# An Antibody Interface on 7,8-Dihydroneopterin Aldolase, Residue by Residue

The target is 7,8-dihydroneopterin aldolase from the Bacteroidota/Chlorobiota group.

Target sequence: MGTVALEGIEIFAYHGTSDEEQKIGNKFSIDVTIQTDFLEAARLDRLRDTVNYEVVYKVVVEVMSKPSRLLEHIAYNIIEGLRATYPNVESIEVSVSKFNPPVGGVCARSRITMKG

Starting antibody, heavy and light variable domains: VH: EVQLQESGPSLVKPSQTLSLTCSVTGDSFSVVQWSWIRKFPGNKLEYMGYIQYKDETFYHPSLKSRISITRDTSKNQYYLQLNSVTTEDTATYYCARGILDYWGQGTSVTVSS VL: DIVLTQSPATLSVTPGDSVSLSCRASQSVRKNFHWYQQKSHESPRLLIKYASTLMSGIPSRFSGSGSGTDFTLSINSVETEDFGMYFCQQNKSHNQTFGGGTKLEIK

Here is the predicted structure of the unmutated complex.
Amino acid sequence: MGTVALEGIEIFAYHGTSDEEQKIGNKFSIDVTIQTDFLEAARLDRLRDTVNYEVVYKVVVEVMSKPSRLLEHIAYNIIEGLRATYPNVESIEVSVSKFNPPVGGVCARSRITMKG
Amino acid sequence: EVQLQESGPSLVKPSQTLSLTCSVTGDSFSVVQWSWIRKFPGNKLEYMGYIQYKDETFYHPSLKSRISITRDTSKNQYYLQLNSVTTEDTATYYCARGILDYWGQGTSVTVSS
Amino acid sequence: DIVLTQSPATLSVTPGDSVSLSCRASQSVRKNFHWYQQKSHESPRLLIKYASTLMSGIPSRFSGSGSGTDFTLSINSVETEDFGMYFCQQNKSHNQTFGGGTKLEIK
């Protein structure tokens, strides 16, 4: 069992709980960590027996292109998209961060981490 | 909502090639595992294989010499070819995606002279 | 091939009974194991993914348990809509396999 990770994906996108927030947009950071058995892929130098991080990136971009209200919904959709491509991985952990969230004061980021 | 629909002939003669199409509609991720499954008379399910990103495929070992799964992303379709069929290939054929959470309605195929 | 053995083959019950369906794998599939329902003239419907996670829209009277080789689907207080075929499935291997099915029928 091993880990495939794609971390620090930064995307400007239009998510938020209010219409104004969704209109203005914000910067987000996404981290994806996948636990899977890639021993055969490692032994045989084969992509198909492991998780392709190019695919991980495509799923993230697709989810982020559609407005969501909650960071939890973003993370949920990323996990669902990854499971649609790699249904046999052990677990998926996704962190979604919103920079400079509108919380009524100065805050560097808000973050949701979901495991599925 | 993702929807899948199988299409193709309902009757195929022994030794011929069975060709089926799965048409996909609705929202789906650009990278998805697309599967074919069949159900024999007597309610036995067999996983036949999949196609996914960059046309990577997996085929059931017992079918590997006869099966081909391909796709046309511009048409949102993927296809099953099964060569040299026998009466043992008589089944209902399903297309399904991902963790097999979405299935087509199934199409009944009889292999008979 | 990872063989999945379902038991019993048929389970005859009265609505309101609680039941358990068993599936045993020939080798460990960890939690890469799923339960499906198939009613007459319908496609299979995913009920429980990854051994114990209930799919959205599935009544809470359904539950799954197990890990490794021994798995159980439980239905607490069977309703008339629950009658039909139940299949287990593993996807630990790319060579995915299904169990032979359990028919849940009215007594």

Every structure and every verdict on binding below is computed from a modelled interface; nothing has been measured. Residues are numbered sequentially along each chain.

## CDR-H2 and CDR-L1

The parent is the best design so far, at first the starting antibody. Round 1 combines two mutations, heavy-chain Y53I and light-chain N32D. In the parent, Y53 in CDR-H2 hydrogen-bonds to target E54 and packs against E54, V55 and K58. N32 in CDR-L1 uses its side chain to hydrogen-bond to the backbone of target N88. The pair is predicted to destabilize the complex strongly, so the parent stays. The model finds no reliable placement for either new residue. One likely factor is that isoleucine cannot make tyrosine's hydrogen bond to E54.

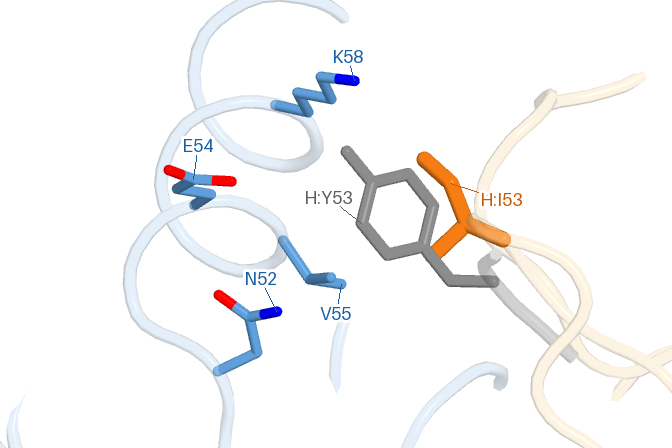
Heavy-chain Y53I, with the old side chain in gray, the new one in orange and target residues N52, E54, V55 and K58 in blue. Dashes in these pictures mark polar contacts in a single prediction; the text counts only contacts that most of the models share.

## CDR-H1 and CDR-H3

Round 2 makes two neighboring heavy-chain mutations in CDR-H3, G98L and I99L. G98 only grazes target R83, A84 and P87, while I99 packs on R83 and P87. Together the mutations are predicted to destabilize the complex strongly, and the parent is kept. L98 finds no lasting contact, and L99 now merely grazes R83 and P87. L100 gains packing on A84, but Q33 loses its packing on P87 and F29 its packing on V59. Perhaps the bulk added at position 98 disturbs the loop.

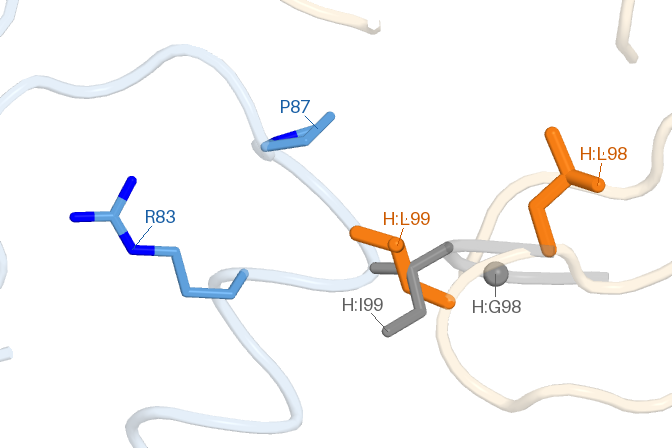
Heavy-chain G98L and I99L beside target residues R83 and P87.

Round 3 brings three heavy-chain mutations: F29M and V32I in CDR-H1, and G98R in CDR-H3. F29 packs on target V59, E62, V63 and G81, V32 packs on A84, and G98 has only its slight contacts. The combination is predicted to be strongly destabilizing, and the parent stands. With no dependable pose for the new residues, the contacts cannot say which mutation is responsible.

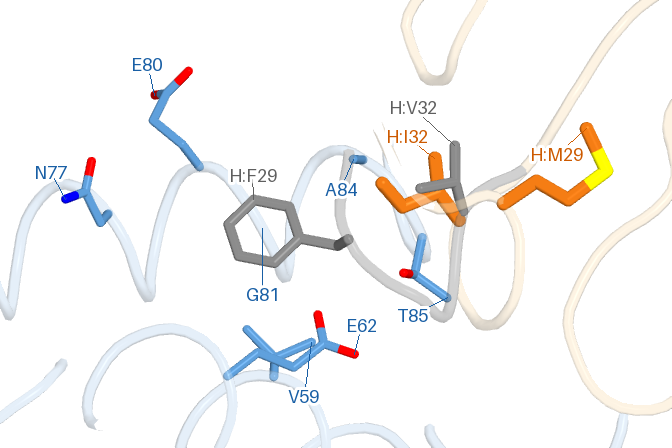
Heavy-chain F29M and V32I near target residues V59, E62, N77, E80, G81, A84 and T85.

Round 4 tests heavy-chain F29G, V31L and E56Q. V31, in CDR-H1, packs on target V55 and forms a backbone hydrogen bond to T85. E56, in CDR-H2, just reaches R48. This time the complex is predicted to be about as stable as before, so the parent is unchanged. G29 loses the phenylalanine's packing, S30 loses its hydrogen bonds to E62, and Y53 no longer packs on E54. L31 now packs on K58 and V59 and keeps the T85 bond, while Q56 still only reaches R48. The larger leucine may offset some of what is lost.

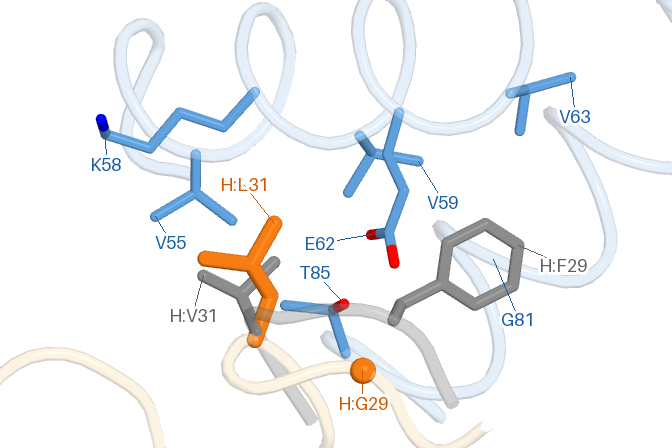
Heavy-chain F29G and V31L with target residues V55, K58, V59, E62, V63, G81 and T85.

Round 5 pairs heavy-chain S30T with G98N. S30, in CDR-H1, hydrogen-bonds to target E62 through both its backbone and its side chain; G98 again has only glancing contacts. The pair is predicted to destabilize the complex strongly, and the parent remains. Threonine keeps serine's hydroxyl, so lost polarity is not an obvious cause, and the model offers no trustworthy pose to settle the question.

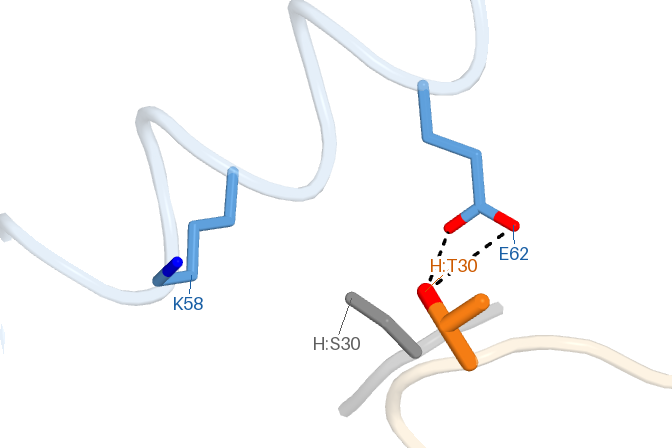
Heavy-chain S30T beside target residues K58 and E62.

Round 6 introduces heavy-chain F29I and E56P, replacing the packed phenylalanine and the residue that just reaches target R48. The two are predicted to destabilize the complex, though less severely than the changes in round 5. The parent carries on. I29 holds no steady contact, whereas P56 packs on L47 and R48. V31 gains packing on V59, Q52 a side-chain hydrogen bond to the backbone of T85, and D55 a hydrogen bond to Y86. Y53, however, loses its hydrogen bond to E54 and its packing on E54 and V55, which may outweigh those gains.

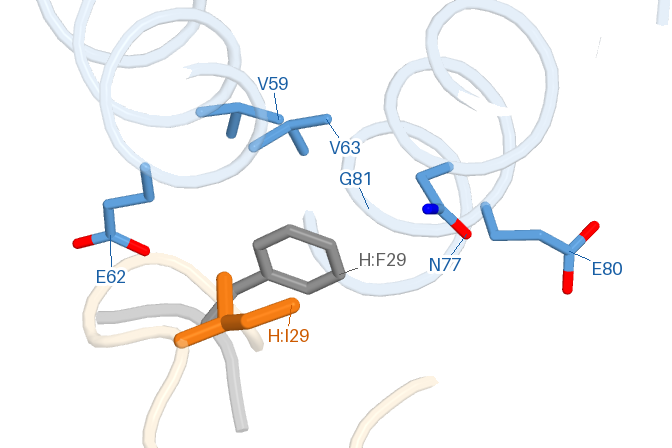
Heavy-chain F29I with target residues V59, E62, V63, N77, E80 and G81.

Round 7 joins three heavy-chain mutations: F29D, R97I and G98M. R97, in CDR-H3, lightly touches target A84, F29 packs on its helix-side patch, and G98 sits close to R83, A84 and P87. The set is predicted to be strongly destabilizing, so the parent holds. No new contact can be trusted here. A plausible contributor is aspartate's charge, which suits V59 and V63 poorly and sits near the acidic E62.

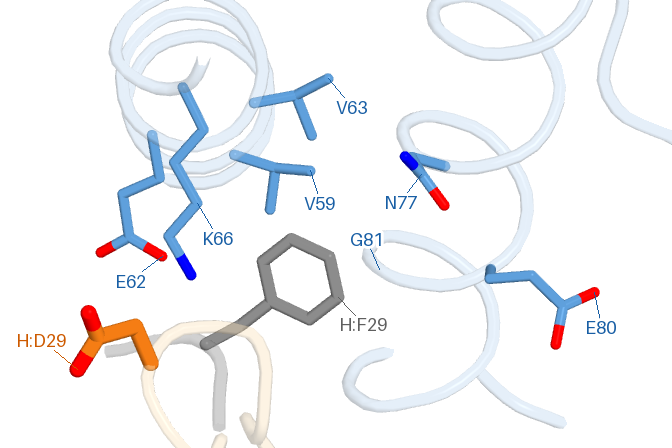
Heavy-chain F29D near target residues V59, E62, V63, K66, N77, E80 and G81.

Round 8 changes heavy-chain D27S, T57P and I99V. D27 lies near target K66, T57 near R48, and I99 packs on R83 and P87. The complex is predicted to be about equally stable, and the parent is retained. S27 loses touch with K66, P57 stays near R48, and V99 keeps P87 but not R83. F29 gives up its packing on V59, E62 and V63, while S28 gains a hydrogen bond to E62, V31 packs on V59, and Q52 bonds to the T85 backbone. Valine is smaller than isoleucine but still hydrophobic, which may be enough beside P87.

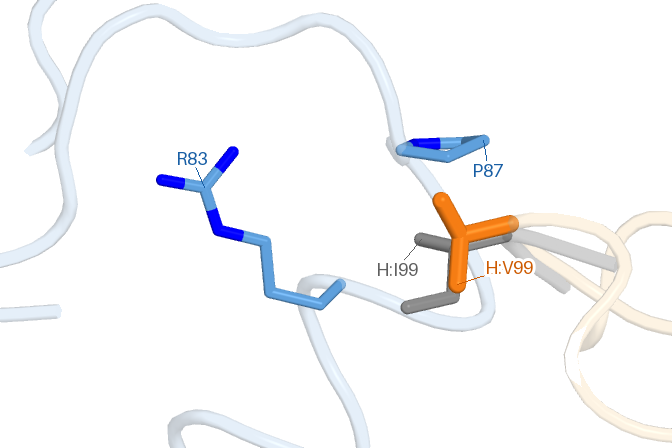
Heavy-chain I99V beside target residues R83 and P87.

## CDR-H1 and the Light-Chain Loops

Round 9 combines heavy-chain V31L with light-chain Y50T. V31 packs on target V55 and has its backbone bond to T85. Y50, in CDR-L2, packs on and hydrogen-bonds to R83, and its side chain also bonds to the backbone of P87. The pair is predicted to stabilize the complex and becomes the new parent. L31 packs on K58 and V59 and keeps the T85 bond, but T50 only skims R83. S28 gains a hydrogen bond to E62 as F29 loses its packing on V59, E62 and V63. The contacts do not clearly explain the gain, and neither mutation can claim it alone.

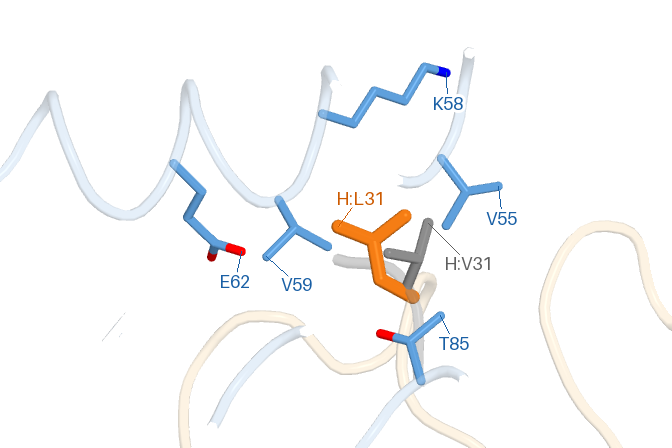
Heavy-chain V31L with target residues V55, K58, V59, E62 and T85.

Round 10 starts from that parent and adds heavy-chain L31T and V32A with light-chain N32L. L31 packs on target K58 and V59, V32 packs on A84, and N32 now has only light contact with N88, V89 and E90. The trio is predicted to stabilize the complex further and becomes the parent. T31 packs on V55, K58, V59 and T85 and hydrogen-bonds to T85; A32 still packs on A84; L32 packs on N88, V89 and E90. F29 gains packing on V63, E80 and G81, though S28 loses its bond to E62 and light-chain K49 its salt bridge with E80. Leucine's hydrophobic side chain probably suits V89 better than asparagine's polar one.

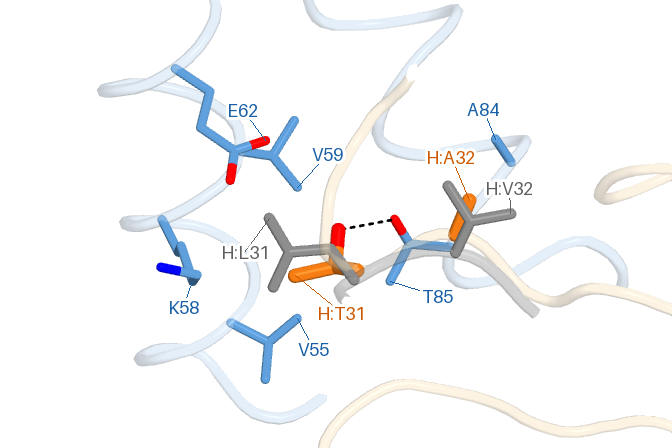
Heavy-chain L31T and V32A with target residues V55, K58, V59, E62, A84 and T85.

Round 11 tries heavy-chain A32V and W34R with light-chain T50Y, so positions 32 and 50 return to their starting residues. A32 packs on target A84, W34 touches nothing on the target, and T50 skims R83 and E90. The combination is predicted to destabilize the complex, and the parent is kept. Y50 recovers its contacts with R83 and P87, and V32 still packs on A84. R34 makes no target contact, S30 loses its side-chain bond to E62, and Q52 its bond to the T85 backbone. Swapping a large aromatic for a charge at position 34 may unsettle the antibody itself.

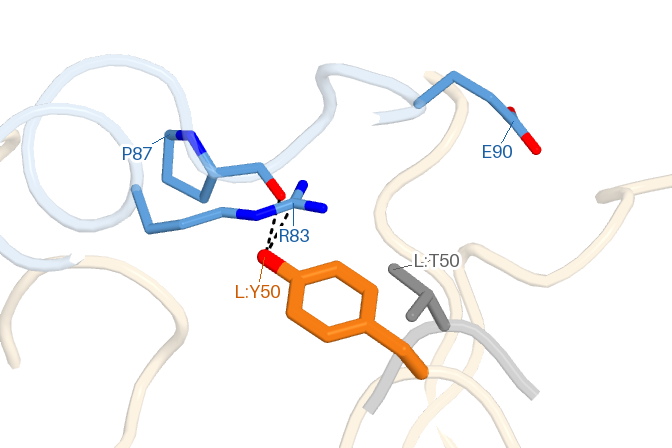
Light-chain T50Y beside target residues R83, P87 and E90.

Round 12 changes three consecutive heavy-chain residues: T31E, A32R and Q33I. T31 has its packing and hydrogen bond at target T85, A32 packs on A84, and Q33 pairs backbone to backbone with A84 while packing on P87. These mutations are predicted to destabilize the complex strongly, so the parent stays in place. E31 packs only on V55. R32 gains a salt bridge with E62, and I33 keeps both of Q33's contacts. F29 moves onto E62 and leaves V63, E80 and G81. The charged glutamate probably suits the contacts around V59 less well than threonine.

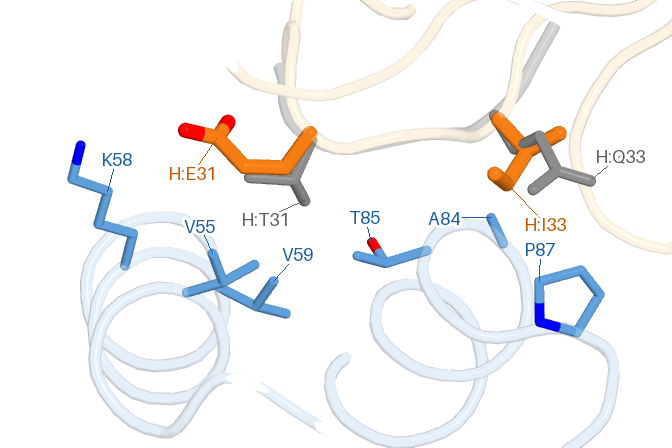
Heavy-chain T31E and Q33I with target residues V55, K58, V59, A84, T85 and P87.

Round 13 turns to the light chain with R30Y and N91G. R30, in CDR-L1, packs on target M1 and D37 and forms salt bridges with D37 and E90. N91, in CDR-L3, bonds to the P87 backbone through its side chain and to N88 through its own backbone, and packs on N88. The pair is predicted to destabilize the complex, leaving the parent as it was. Y30 still packs on M1 and D37, but G91 only brushes N88. The likely cost is polar: tyrosine cannot form the salt bridges, and glycine has no side chain to bond to P87.

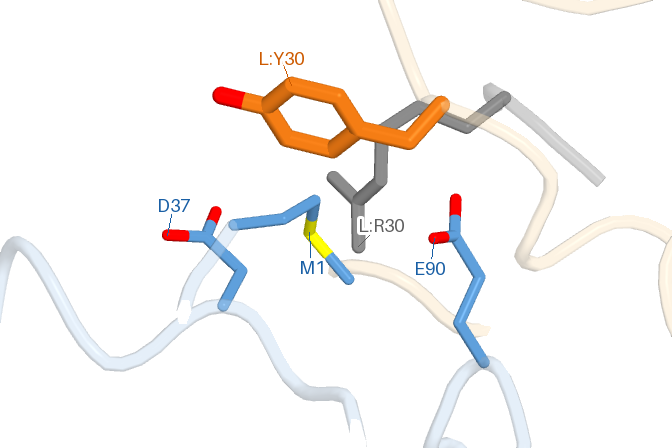
Light-chain R30Y with target residues M1, D37 and E90.

## CDR-H3 and Its Neighbors

Round 14 applies heavy-chain D27L and G98N. D27 now forms a salt bridge with target K66, and G98 keeps its slight contacts with R83, A84 and P87. Together they are predicted to be strongly destabilizing, and the parent persists. N98 actually packs on A84 and P87, and its side chain bonds to the backbones of A84 and T85. L27 touches nothing, and F29 loses V63, E80 and G81. The added contacts at position 98 do not explain so poor a result.

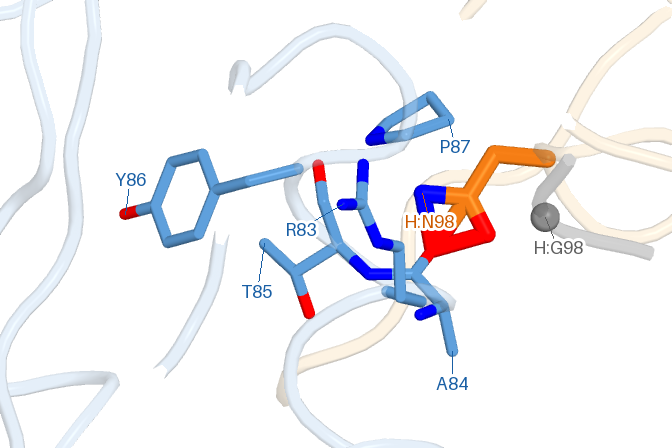
Heavy-chain G98N with target residues R83, A84, T85, Y86 and P87.

Round 15 combines heavy-chain G98N with light-chain K31M and H94Y. K31, in CDR-L1, comes near target E90, and H94, in CDR-L3, has no steady contact. The predicted effect is again strongly destabilizing, so the parent does not change. Y94 gains a side-chain hydrogen bond to the R48 backbone, and heavy-chain K54 a salt bridge with E54. M31 touches nothing, N98 packs on A84, and A32 loses its own packing there. New bonds at the edge evidently do not compensate in the model.

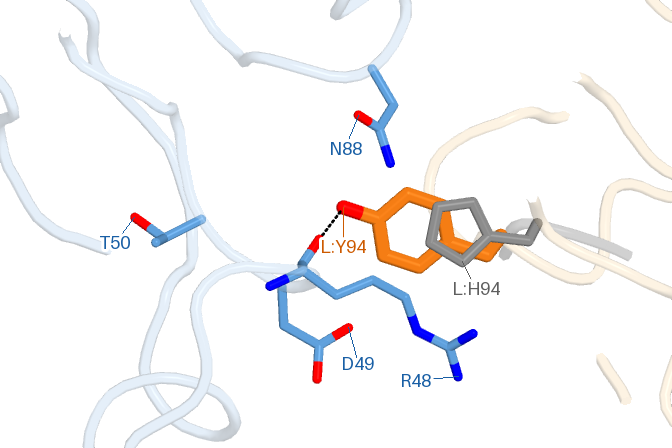
Light-chain H94Y beside target residues R48, D49, T50 and N88.

Round 16 makes heavy-chain S30K and G98I. S30 has its paired hydrogen bonds to target E62, and G98 its faint contacts. The two are predicted to destabilize the complex strongly, and the parent is retained. I98 packs on R83, A84 and P87, yet K30 only grazes E62 despite its opposite charge. On the light chain, R30 loses its packing on M1 and L32 its packing on E90. The lost serine bonds may contribute, but the two mutations cannot be separated.

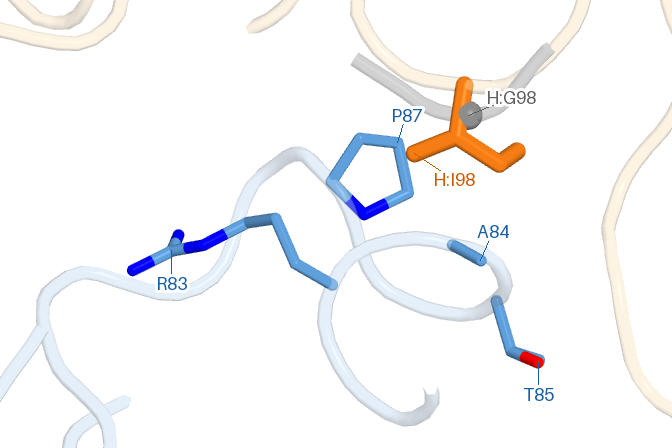
Heavy-chain G98I with target residues R83, A84, T85 and P87.

The best design is therefore the parent from round 10. It carries heavy-chain V31T and V32A with light-chain N32L and Y50T, and is predicted to stabilize the complex strongly relative to the starting antibody.

Best design, heavy and light variable domains: VH: EVQLQESGPSLVKPSQTLSLTCSVTGDSFSTAQWSWIRKFPGNKLEYMGYIQYKDETFYHPSLKSRISITRDTSKNQYYLQLNSVTTEDTATYYCARGILDYWGQGTSVTVSS VL: DIVLTQSPATLSVTPGDSVSLSCRASQSVRKLFHWYQQKSHESPRLLIKTASTLMSGIPSRFSGSGSGTDFTLSINSVETEDFGMYFCQQNKSHNQTFGGGTKLEIK

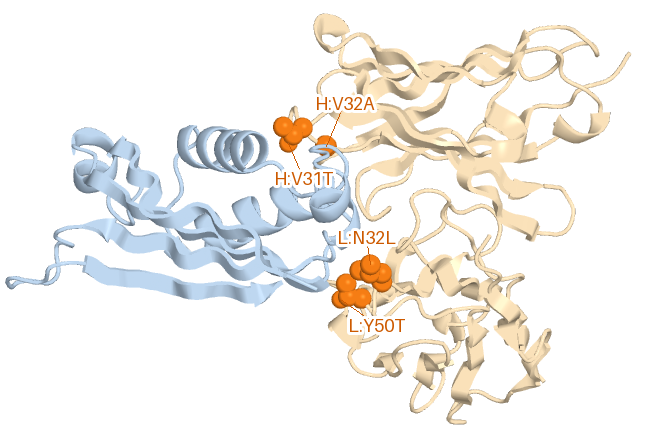
The whole final complex, with the target in pale blue, the binder in pale orange and the side chains that differ from the start as orange spheres.

## What This Target Wants from a Binder

The predictions favor a compact CDR-H1 against the target's helices. At heavy-chain 31, a small side chain that can both pack and hydrogen-bond, such as threonine, suits V55, K58, V59 and T85; glutamate there came with a poor outcome. Alanine at 32 is enough to pack on A84. Serine at 30 is worth keeping for E62. Position 29 is more forgiving: phenylalanine packs well, yet glycine appeared in a set with no net effect.

In CDR-H3, keep G98. Every set that replaced it, whether with a hydrophobic, polar or charged residue, was predicted to be strongly destabilizing. Other mutations were always present, so this is a strong suspicion and not an isolated result. Position 99 wants a hydrophobic side chain, and valine seems tolerated.

On the light chain, the predictions favor leucine at 32 against V89, arginine at 30 for the acidic D37 and E90, and asparagine at 91 for P87 and N88. Threonine at 50 belongs to the best design even though tyrosine makes more contacts. That is the broader caution: a new contact is not a gain if the rest of the interface shifts to make it.